An aspartate sat in a loop of an antibiotic biosynthesis monooxygenase from Alphaproteobacteria, and around it an antibody Fv gathered a tyrosine, a lysine, an isoleucine and an arginine. That Fv was the starting point for a series of edits. All structures and outcomes here were computed with a structural model, so they are plausible predictions that no measurement has confirmed.

The target sequence: MTAHIIETVTFRLEDGVSKQRFLETVAASTEFIKNRPGFIARRLSCGEDGTWVEHIEWATLEAAQSAAAALPKTESVRPFLDCINGPSAVLRHSVLAVSA

The starting Fv: VH: QVQLQQSDAELVKPGASVKISCKASGYTKDDGIMHWVKQKPEQGLEWIGYIDLEKGKTKYNEKFKGKATLTADKSSSTAYMQLNSLTSEDSAVYFCKMRRGDYWGQGTTLTVSS VL: DIVMTQSQKFMSTSLGNRVSVTCKASQNVYLKLAWFQQKPGQSPKTLIYSADLRHSGVPDRFTGSGSGTDFTLTINNVQSEDLAEYFCQQDYNPPYTFGGGTKLEIK

Modelled complex:
Amino acid sequence: MTAHIIETVTFRLEDGVSKQRFLETVAASTEFIKNRPGFIARRLSCGEDGTWVEHIEWATLEAAQSAAAALPKTESVRPFLDCINGPSAVLRHSVLAVSA
Amino acid sequence: QVQLQQSDAELVKPGASVKISCKASGYTKDDGIMHWVKQKPEQGLEWIGYIDLEKGKTKYNEKFKGKATLTADKSSSTAYMQLNSLTSEDSAVYFCKMRRGDYWGQGTTLTVSS
Amino acid sequence: DIVMTQSQKFMSTSLGNRVSVTCKASQNVYLKLAWFQQKPGQSPKTLIYSADLRHSGVPDRFTGSGSGTDFTLTINNVQSEDLAEYFCQQDYNPPYTFGGGTKLEIK
């Protein structure tokens, strides 16, 4: 069995962007991500302090990296990307060790 | 359709203060971020800061902290920029701009002259 | 601060030609790059946002390209009304800095 990759991104929204507006843009990003080779699962959450956490499971690191390269070139997800404060975004990749 | 109307040109003496206004109409409450931009002749454009017209939150270019103060009156949909301790270096055209869309004010010329 | 450099302060061309205005960022700004046109005595007008997306009502002859640090505004089939100054601006990280501008002259 090949170990899956967990992609975690923490970020904040740009000033003036409401949670509701952001969630409206998420639908297009979900459609993009679900159709990427190697996609397994996505969870997107928000803490009380306004910090968002993107958690995506990929079959391989290569799949995760290919999707990250394609994302900014996908016009339908530009509204989603525009909501995110770019400098606040922190991306990590890790090997899935335990799934329960 | 958003329209931005700025206050008239100002001629002021060094050391004074001035308050430039920018009244917005037709903007979407969901994104009321108003930017301010300075343009000196022959020197290009500088970003001063922004204010959220609905929430009042501000962000400043560090260069303009202490020089510019951004406020808003939500009831009149008007943003204000106060410029303090004026010098000849403050002589410029000042623009307001809504972040959402291509909506610029007409500009307000400030002349600081002794 | 992110420094935006437009290396050509002046460019001269003839009607119908193609010109390219360049802009270089001192740091990666991803796609957070806009192009503005300013005619004498007027407010700036947005031509391009997000590096390559044309603003509403902007003619197809204006094209943005690039990502990261190197960006280009291309004007095809230059018209007399394109006589203006062109600025880039990054909106990735405040302060949201502008390039120094490129004045386009038509001979």

Numbering runs sequentially along each chain and follows no antibody convention. The aspartate was target Asp15, contacted by heavy-chain Ile33, Tyr50, Lys57 and Arg99. The light chain covered a mostly helical stretch of the target, from Pro72 through Arg78 and Asp82 to Pro87. Each candidate was made from the best design so far, called the baseline, and compared with it.

The first candidate carried light-chain Tyr30Trp, and it ranked higher than the starting Fv. Neither tyrosine nor tryptophan kept up a contact with the target from this CDR-L1 position. The larger ring may have supported the loop, but the contacts offered no explanation. The edit became part of the baseline.

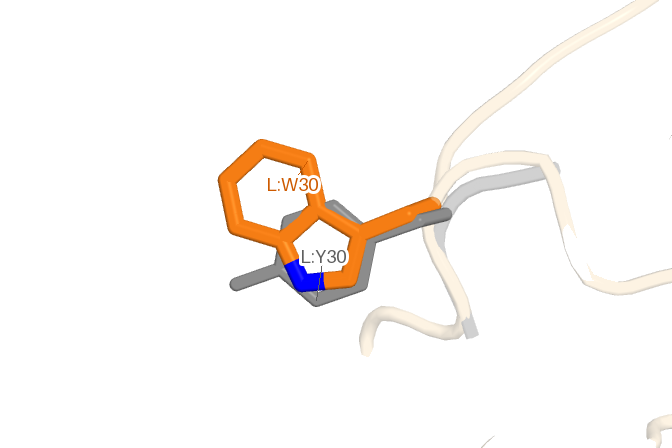
Light-chain Tyr30Trp, with the old side chain in gray and the new in orange; target residues, blue in these close-ups, were too distant to draw here. These views use one predicted model apiece and draw its polar contacts as dashes; the description keeps to bonds found in a majority of the models.

Heavy-chain Ile33Leu/Arg99Gly came next and ranked far lower. In CDR-H1, leucine lay against target Asp15 and Gly16 as isoleucine had. In CDR-H3, glycine gave up the arginine's hydrogen bond to the Asp15 backbone. Target Asp82 also lost its salt bridge to light-chain Lys32 and gained contact with heavy-chain Arg100. The missing hydrogen bond was a reasonable suspect, though the paired edits could not be judged separately.

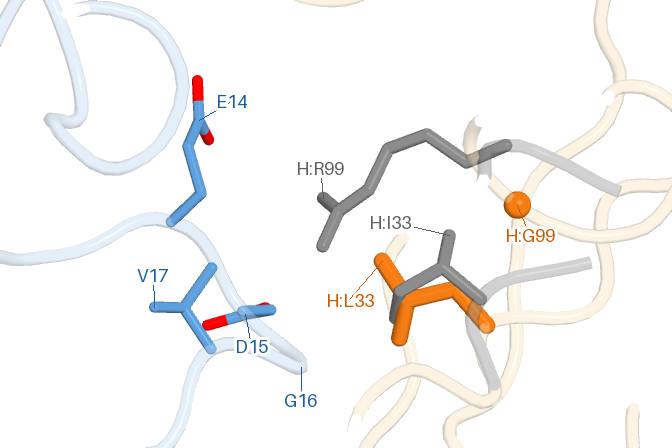
Heavy-chain Ile33Leu/Arg99Gly beside target Glu14, Asp15, Gly16 and Val17.

With heavy-chain Gly32Pro, predicted binding was essentially unchanged. The CDR-H1 glycine had made no lasting contact, whereas proline rested against target Gly16. Proline also restricts the backbone, but neither that nor the added contact brought a net benefit, and glycine stayed.

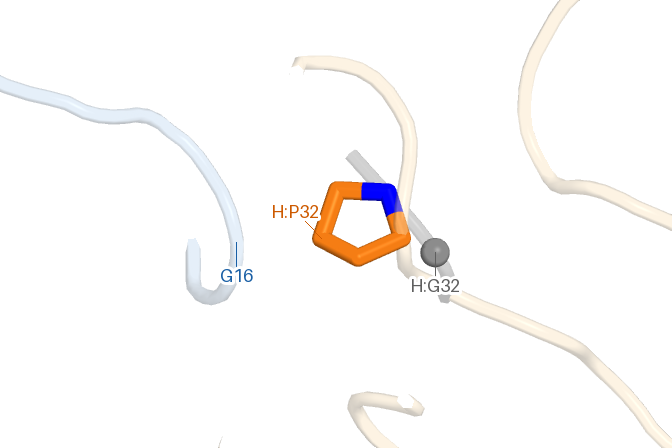
Heavy-chain Gly32Pro next to target Gly16.

Light-chain Leu33Phe/Asp91Ser outperformed the baseline in silico. Position 33 in CDR-L1 engaged the target neither before nor after, while the new serine in CDR-L3 just grazed target Glu14. The larger change was at light-chain Lys32, which traded its salt bridge with target Asp82 for one with Glu14 and gained hydrogen bonds to the backbone of Asp82 and Ile84. Removing a negative charge near Glu14 may have allowed this, although the phenylalanine could also have contributed. Both edits were carried forward.

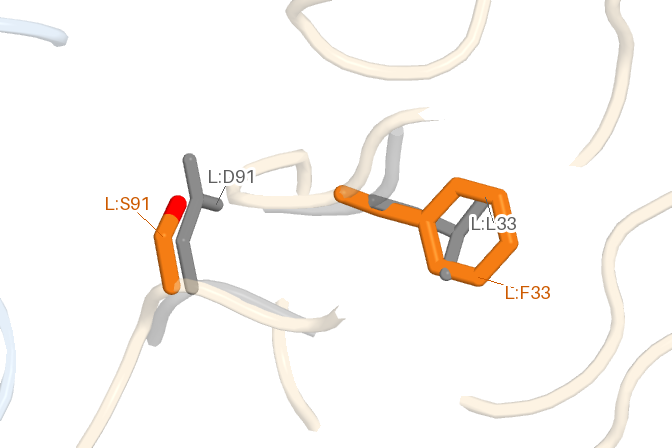
Light-chain Leu33Phe/Asp91Ser, with no target residue near enough to be drawn.

The heavy-chain pair Asp30Ala/Arg99Ser was predicted to diminish binding. In CDR-H1, Asp30 had leaned on target Arg21, and alanine met that residue through a backbone hydrogen bond instead. Serine at 99 relieved a close approach of positive charges with Arg21 but lost the hydrogen bond to the target's Asp15 backbone. Heavy-chain Arg100 settled against Arg21. Suspicion again fell on the loss of Arg99, and again a second edit clouded the verdict.

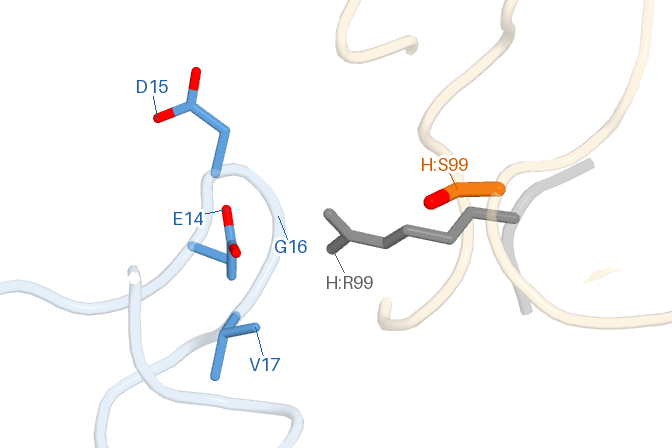
Heavy-chain Arg99Ser with target Glu14, Asp15, Gly16 and Val17.

A candidate combining heavy-chain Lys59Arg with light-chain Tyr92Arg underperformed by a wide margin in silico. The CDR-H2 lysine's faint contact with target Asp15 disappeared. In CDR-L3, tyrosine had packed against target Gly86 and Pro87, which arginine only brushed. Light-chain Asn93 also let go of Pro87, while heavy-chain Arg100 gained contact with target Arg21. Either edit could have been costly, and neither was kept.

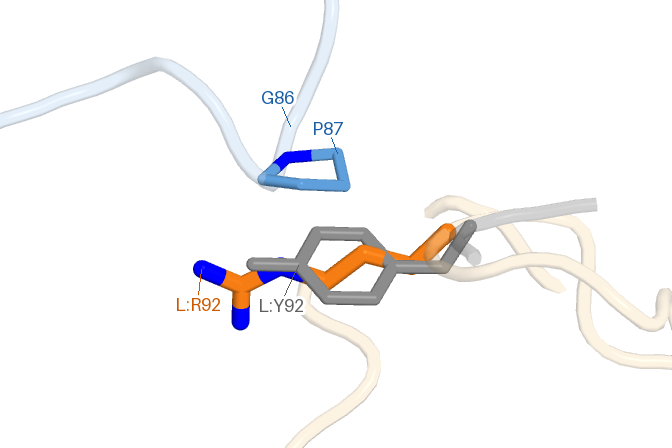
Light-chain Tyr92Arg beside target Gly86 and Pro87.

Heavy-chain Lys59Gly, tried alone, sharply reduced predicted binding. Glycine lost the lysine's glancing contact with target Asp15, and at target Arg21, packing by heavy-chain Asp31 gave way to packing by heavy-chain Arg100. So slight a direct contact hardly accounted for so large a drop. Perhaps the flexible glycine unsettled the part of CDR-H2 that presented Tyr50 and Lys57 to the target.

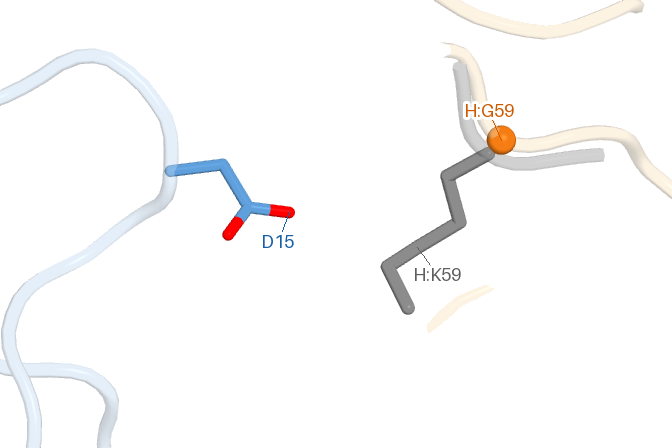
Heavy-chain Lys59Gly near target Asp15.

Light-chain Asp52Thr was predicted to boost binding. The CDR-L2 aspartate had formed a salt bridge with target Arg78. Threonine replaced it with a hydrogen bond, and light-chain Ser50 now packed against the same arginine. Exposed salt bridges often yield little because both charges must shed water, so a neutral partner and a closer fit may have served better. This candidate became the baseline.

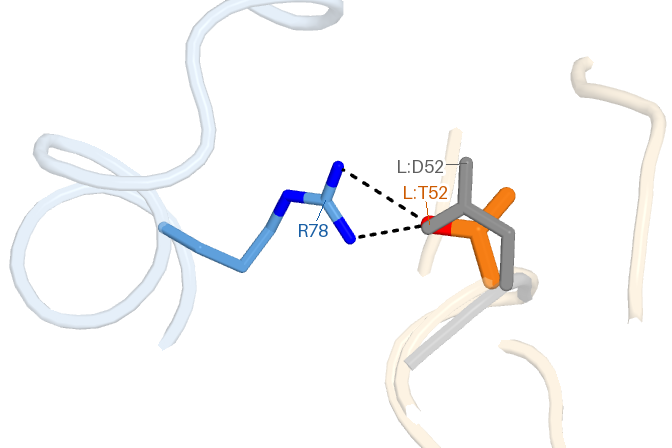
Light-chain Asp52Thr with target Arg78.

On its own, light-chain Tyr92Arg ranked far below the new baseline. Arginine once more only skimmed target Gly86 and Pro87. Light-chain Asn93 lost its packing against Pro87, as did light-chain Ser50 against target Arg78, while heavy-chain Arg100 met target Arg21. This edit was therefore enough to cause a large loss. Glycine and proline offer a surface suited to an aromatic ring, and a flexible, charged side chain probably covered it poorly.

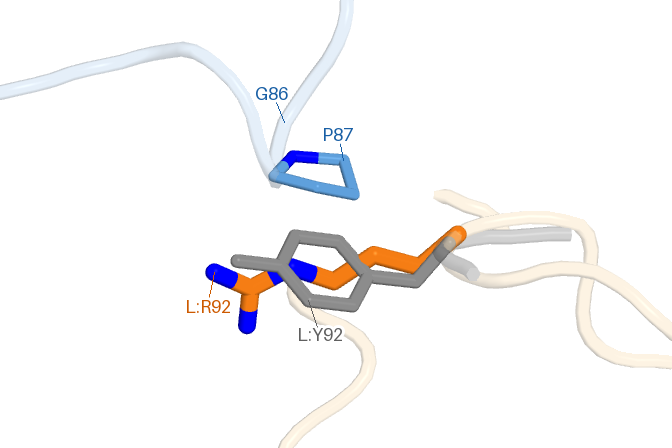
Light-chain Tyr92Arg as a single edit, with target Gly86 and Pro87.

Pairing heavy-chain Gly32Pro with light-chain Leu53Ile left the ranking about level. Proline again touched target Gly16, and in CDR-L2 isoleucine lay along target Glu75 and Arg78 just as leucine had. Those charged residues have nonpolar stems, which apparently accepted either isomer. The baseline stood.

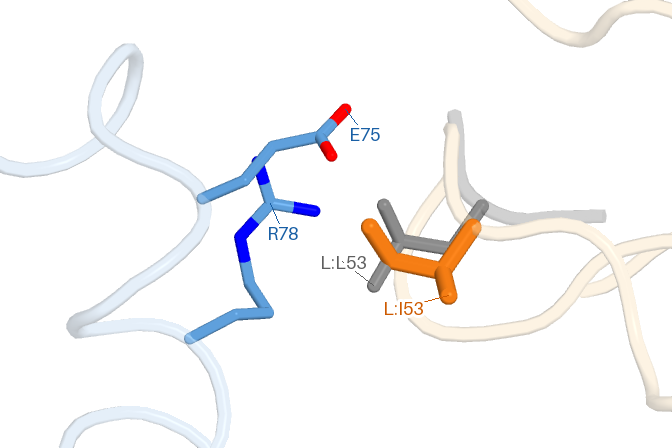
Light-chain Leu53Ile alongside target Glu75 and Arg78.

Light-chain Asn93Asp made no appreciable difference to predicted binding. Both versions of this CDR-L3 residue sat against target Pro87. They are nearly identical in shape, which suggested that the contact was indifferent to the added charge. Asparagine was retained.

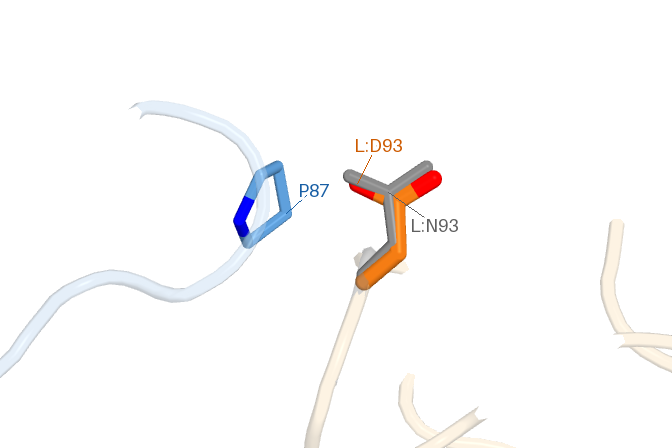
Light-chain Asn93Asp beside target Pro87.

The light-chain Leu53Val candidate ranked lower. Where leucine had rested on target Glu75 and Arg78, valine scarcely reached Arg78 and lost Glu75. Isoleucine, which branches at the same carbon as valine, had been tolerated here, so the likelier problem was valine's shorter reach.

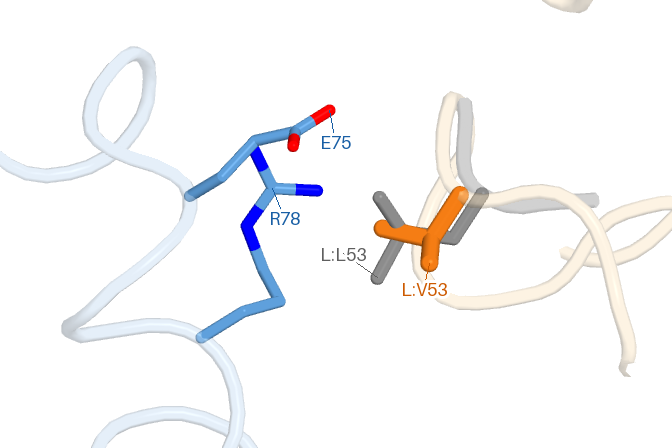
Light-chain Leu53Val with target Glu75 and Arg78.

After heavy-chain Lys29Ser, predicted binding stayed about the same. This CDR-H1 position had no persistent contact with the target in either form, consistent with a side chain whose length and charge mattered little to the interface. The edit was not adopted.

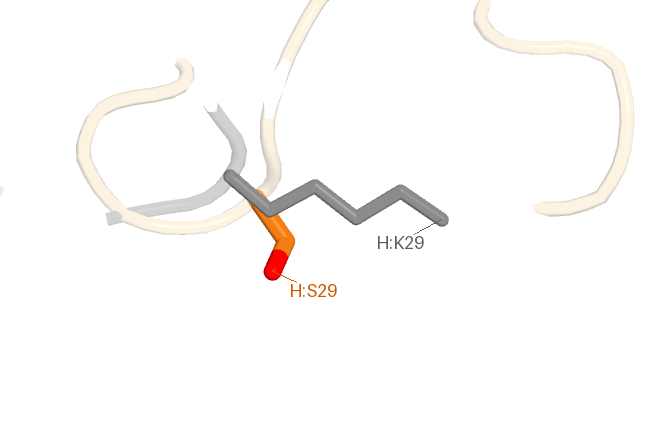
Heavy-chain Lys29Ser, with no target residue close enough to show.

Heavy-chain Ile33Lys underperformed severely in silico. Isoleucine had fitted against target Asp15 and Gly16, but the lysine variant could not be placed reliably on the target, so its contacts were unknown. A positive charge near an aspartate can look attractive, yet this spot probably needed compact, nonpolar packing against the loop.

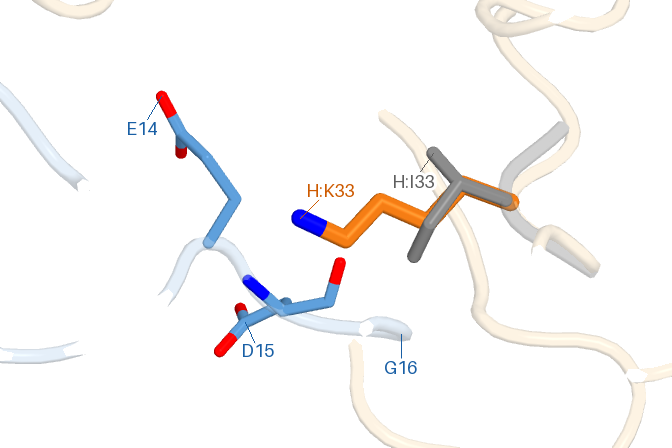
Heavy-chain Ile33Lys laid onto the baseline's pose, with target Glu14, Asp15 and Gly16.

Predicted binding was greatly reduced by heavy-chain Tyr50Arg. The CDR-H2 tyrosine had both hydrogen-bonded to target Asp15 and packed against it. Arginine offered a salt bridge in exchange, and light-chain Ser50 lost its packing against target Arg78. With heavy-chain Lys57 already paired to Asp15, another positive charge presumably could not make up for the ring and its hydroxyl.

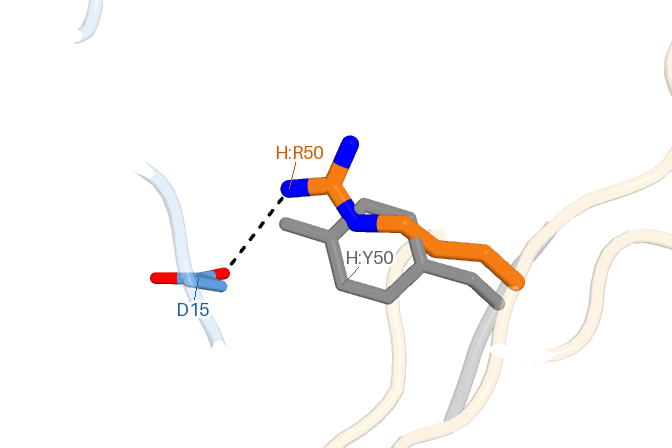
Heavy-chain Tyr50Arg next to target Asp15.

Heavy-chain Asp52Asn ranked roughly even with the baseline. Aspartate and asparagine alike made only marginal contact with target Gly16 from CDR-H2, so the charge seemed to count for little there. The aspartate remained.

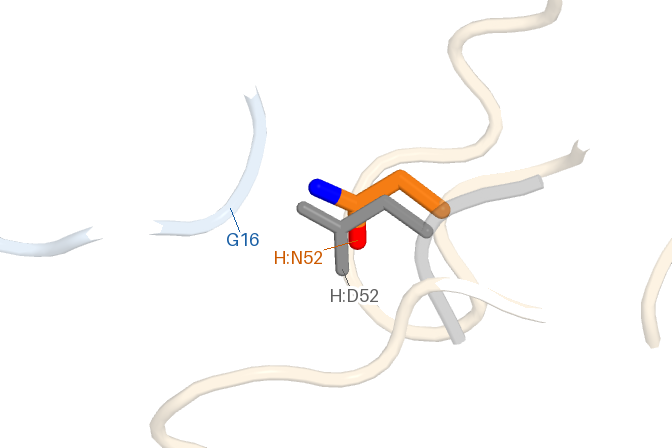
Heavy-chain Asp52Asn near target Gly16.

Heavy-chain Arg99Trp was predicted to diminish binding. Tryptophan removed the like-charge pairing with target Arg21, but it lost the hydrogen bond to the Asp15 backbone and found no stable contact of its own. Light-chain Ser50 also stopped packing against target Arg78. This single edit supported what the glycine and serine candidates had suggested: arginine's reach to the backbone was probably worth more than the repulsion cost.

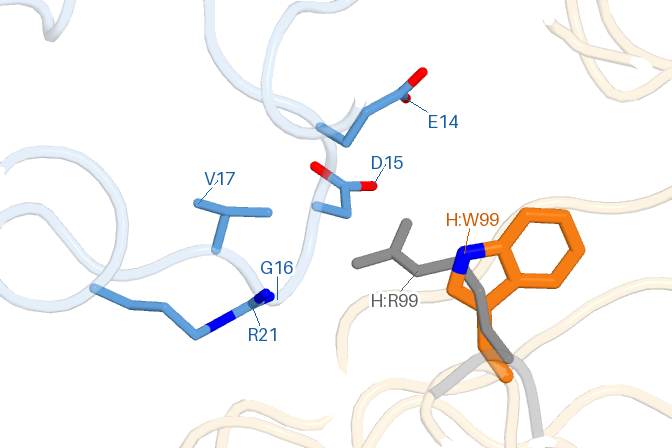
Heavy-chain Arg99Trp with target Glu14, Asp15, Gly16, Val17 and Arg21.

The best design overall carried light-chain Tyr30Trp/Leu33Phe/Asp52Thr/Asp91Ser and an unaltered heavy chain. It ranked far higher than the starting Fv, and its interface was predicted with confidence.

Its sequence: VH: QVQLQQSDAELVKPGASVKISCKASGYTKDDGIMHWVKQKPEQGLEWIGYIDLEKGKTKYNEKFKGKATLTADKSSSTAYMQLNSLTSEDSAVYFCKMRRGDYWGQGTTLTVSS VL: DIVMTQSQKFMSTSLGNRVSVTCKASQNVWLKFAWFQQKPGQSPKTLIYSATLRHSGVPDRFTGSGSGTDFTLTINNVQSEDLAEYFCQQSYNPPYTFGGGTKLEIK

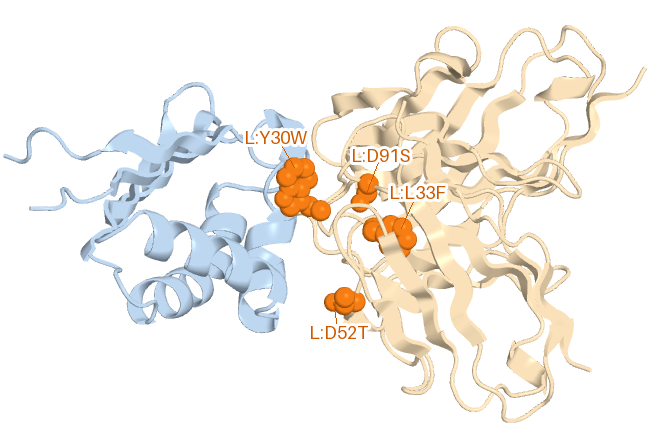
The whole final complex, with the target in pale blue, the binder in pale orange and the side chains that differ from the start as orange spheres.

Around the target's Asp15 and Gly16, the predictions favored a mixed set of heavy-chain residues: nonpolar isoleucine at 33, tyrosine at 50 for packing and a hydrogen bond, and arginine at 99 to reach the loop's backbone. Heavy-chain Lys57 supplied the salt bridge, though it was never varied, and heavy-chain Lys59 was best left alone despite its slight contact.

On the light chain, they favored aromatic tyrosine at 92 over target Gly86 and Pro87, a side chain the size of leucine or isoleucine at 53 along target Glu75 and Arg78, and neutral, hydrogen-bonding threonine at 52 for Arg78. Light-chain Phe33 and Ser91 were preferred as a pair, with light-chain Lys32 linking target Glu14 to the backbone of Asp82 and Ile84. Light-chain Trp30 was preferred for reasons the contacts did not reveal.

The changes to avoid, according to these predictions, were shortening light-chain Leu53, putting glycine at heavy-chain 59, giving up heavy-chain Arg99 and, above all, trading a well-packed isoleucine or tyrosine for a long, positively charged side chain, even beside the target's aspartate.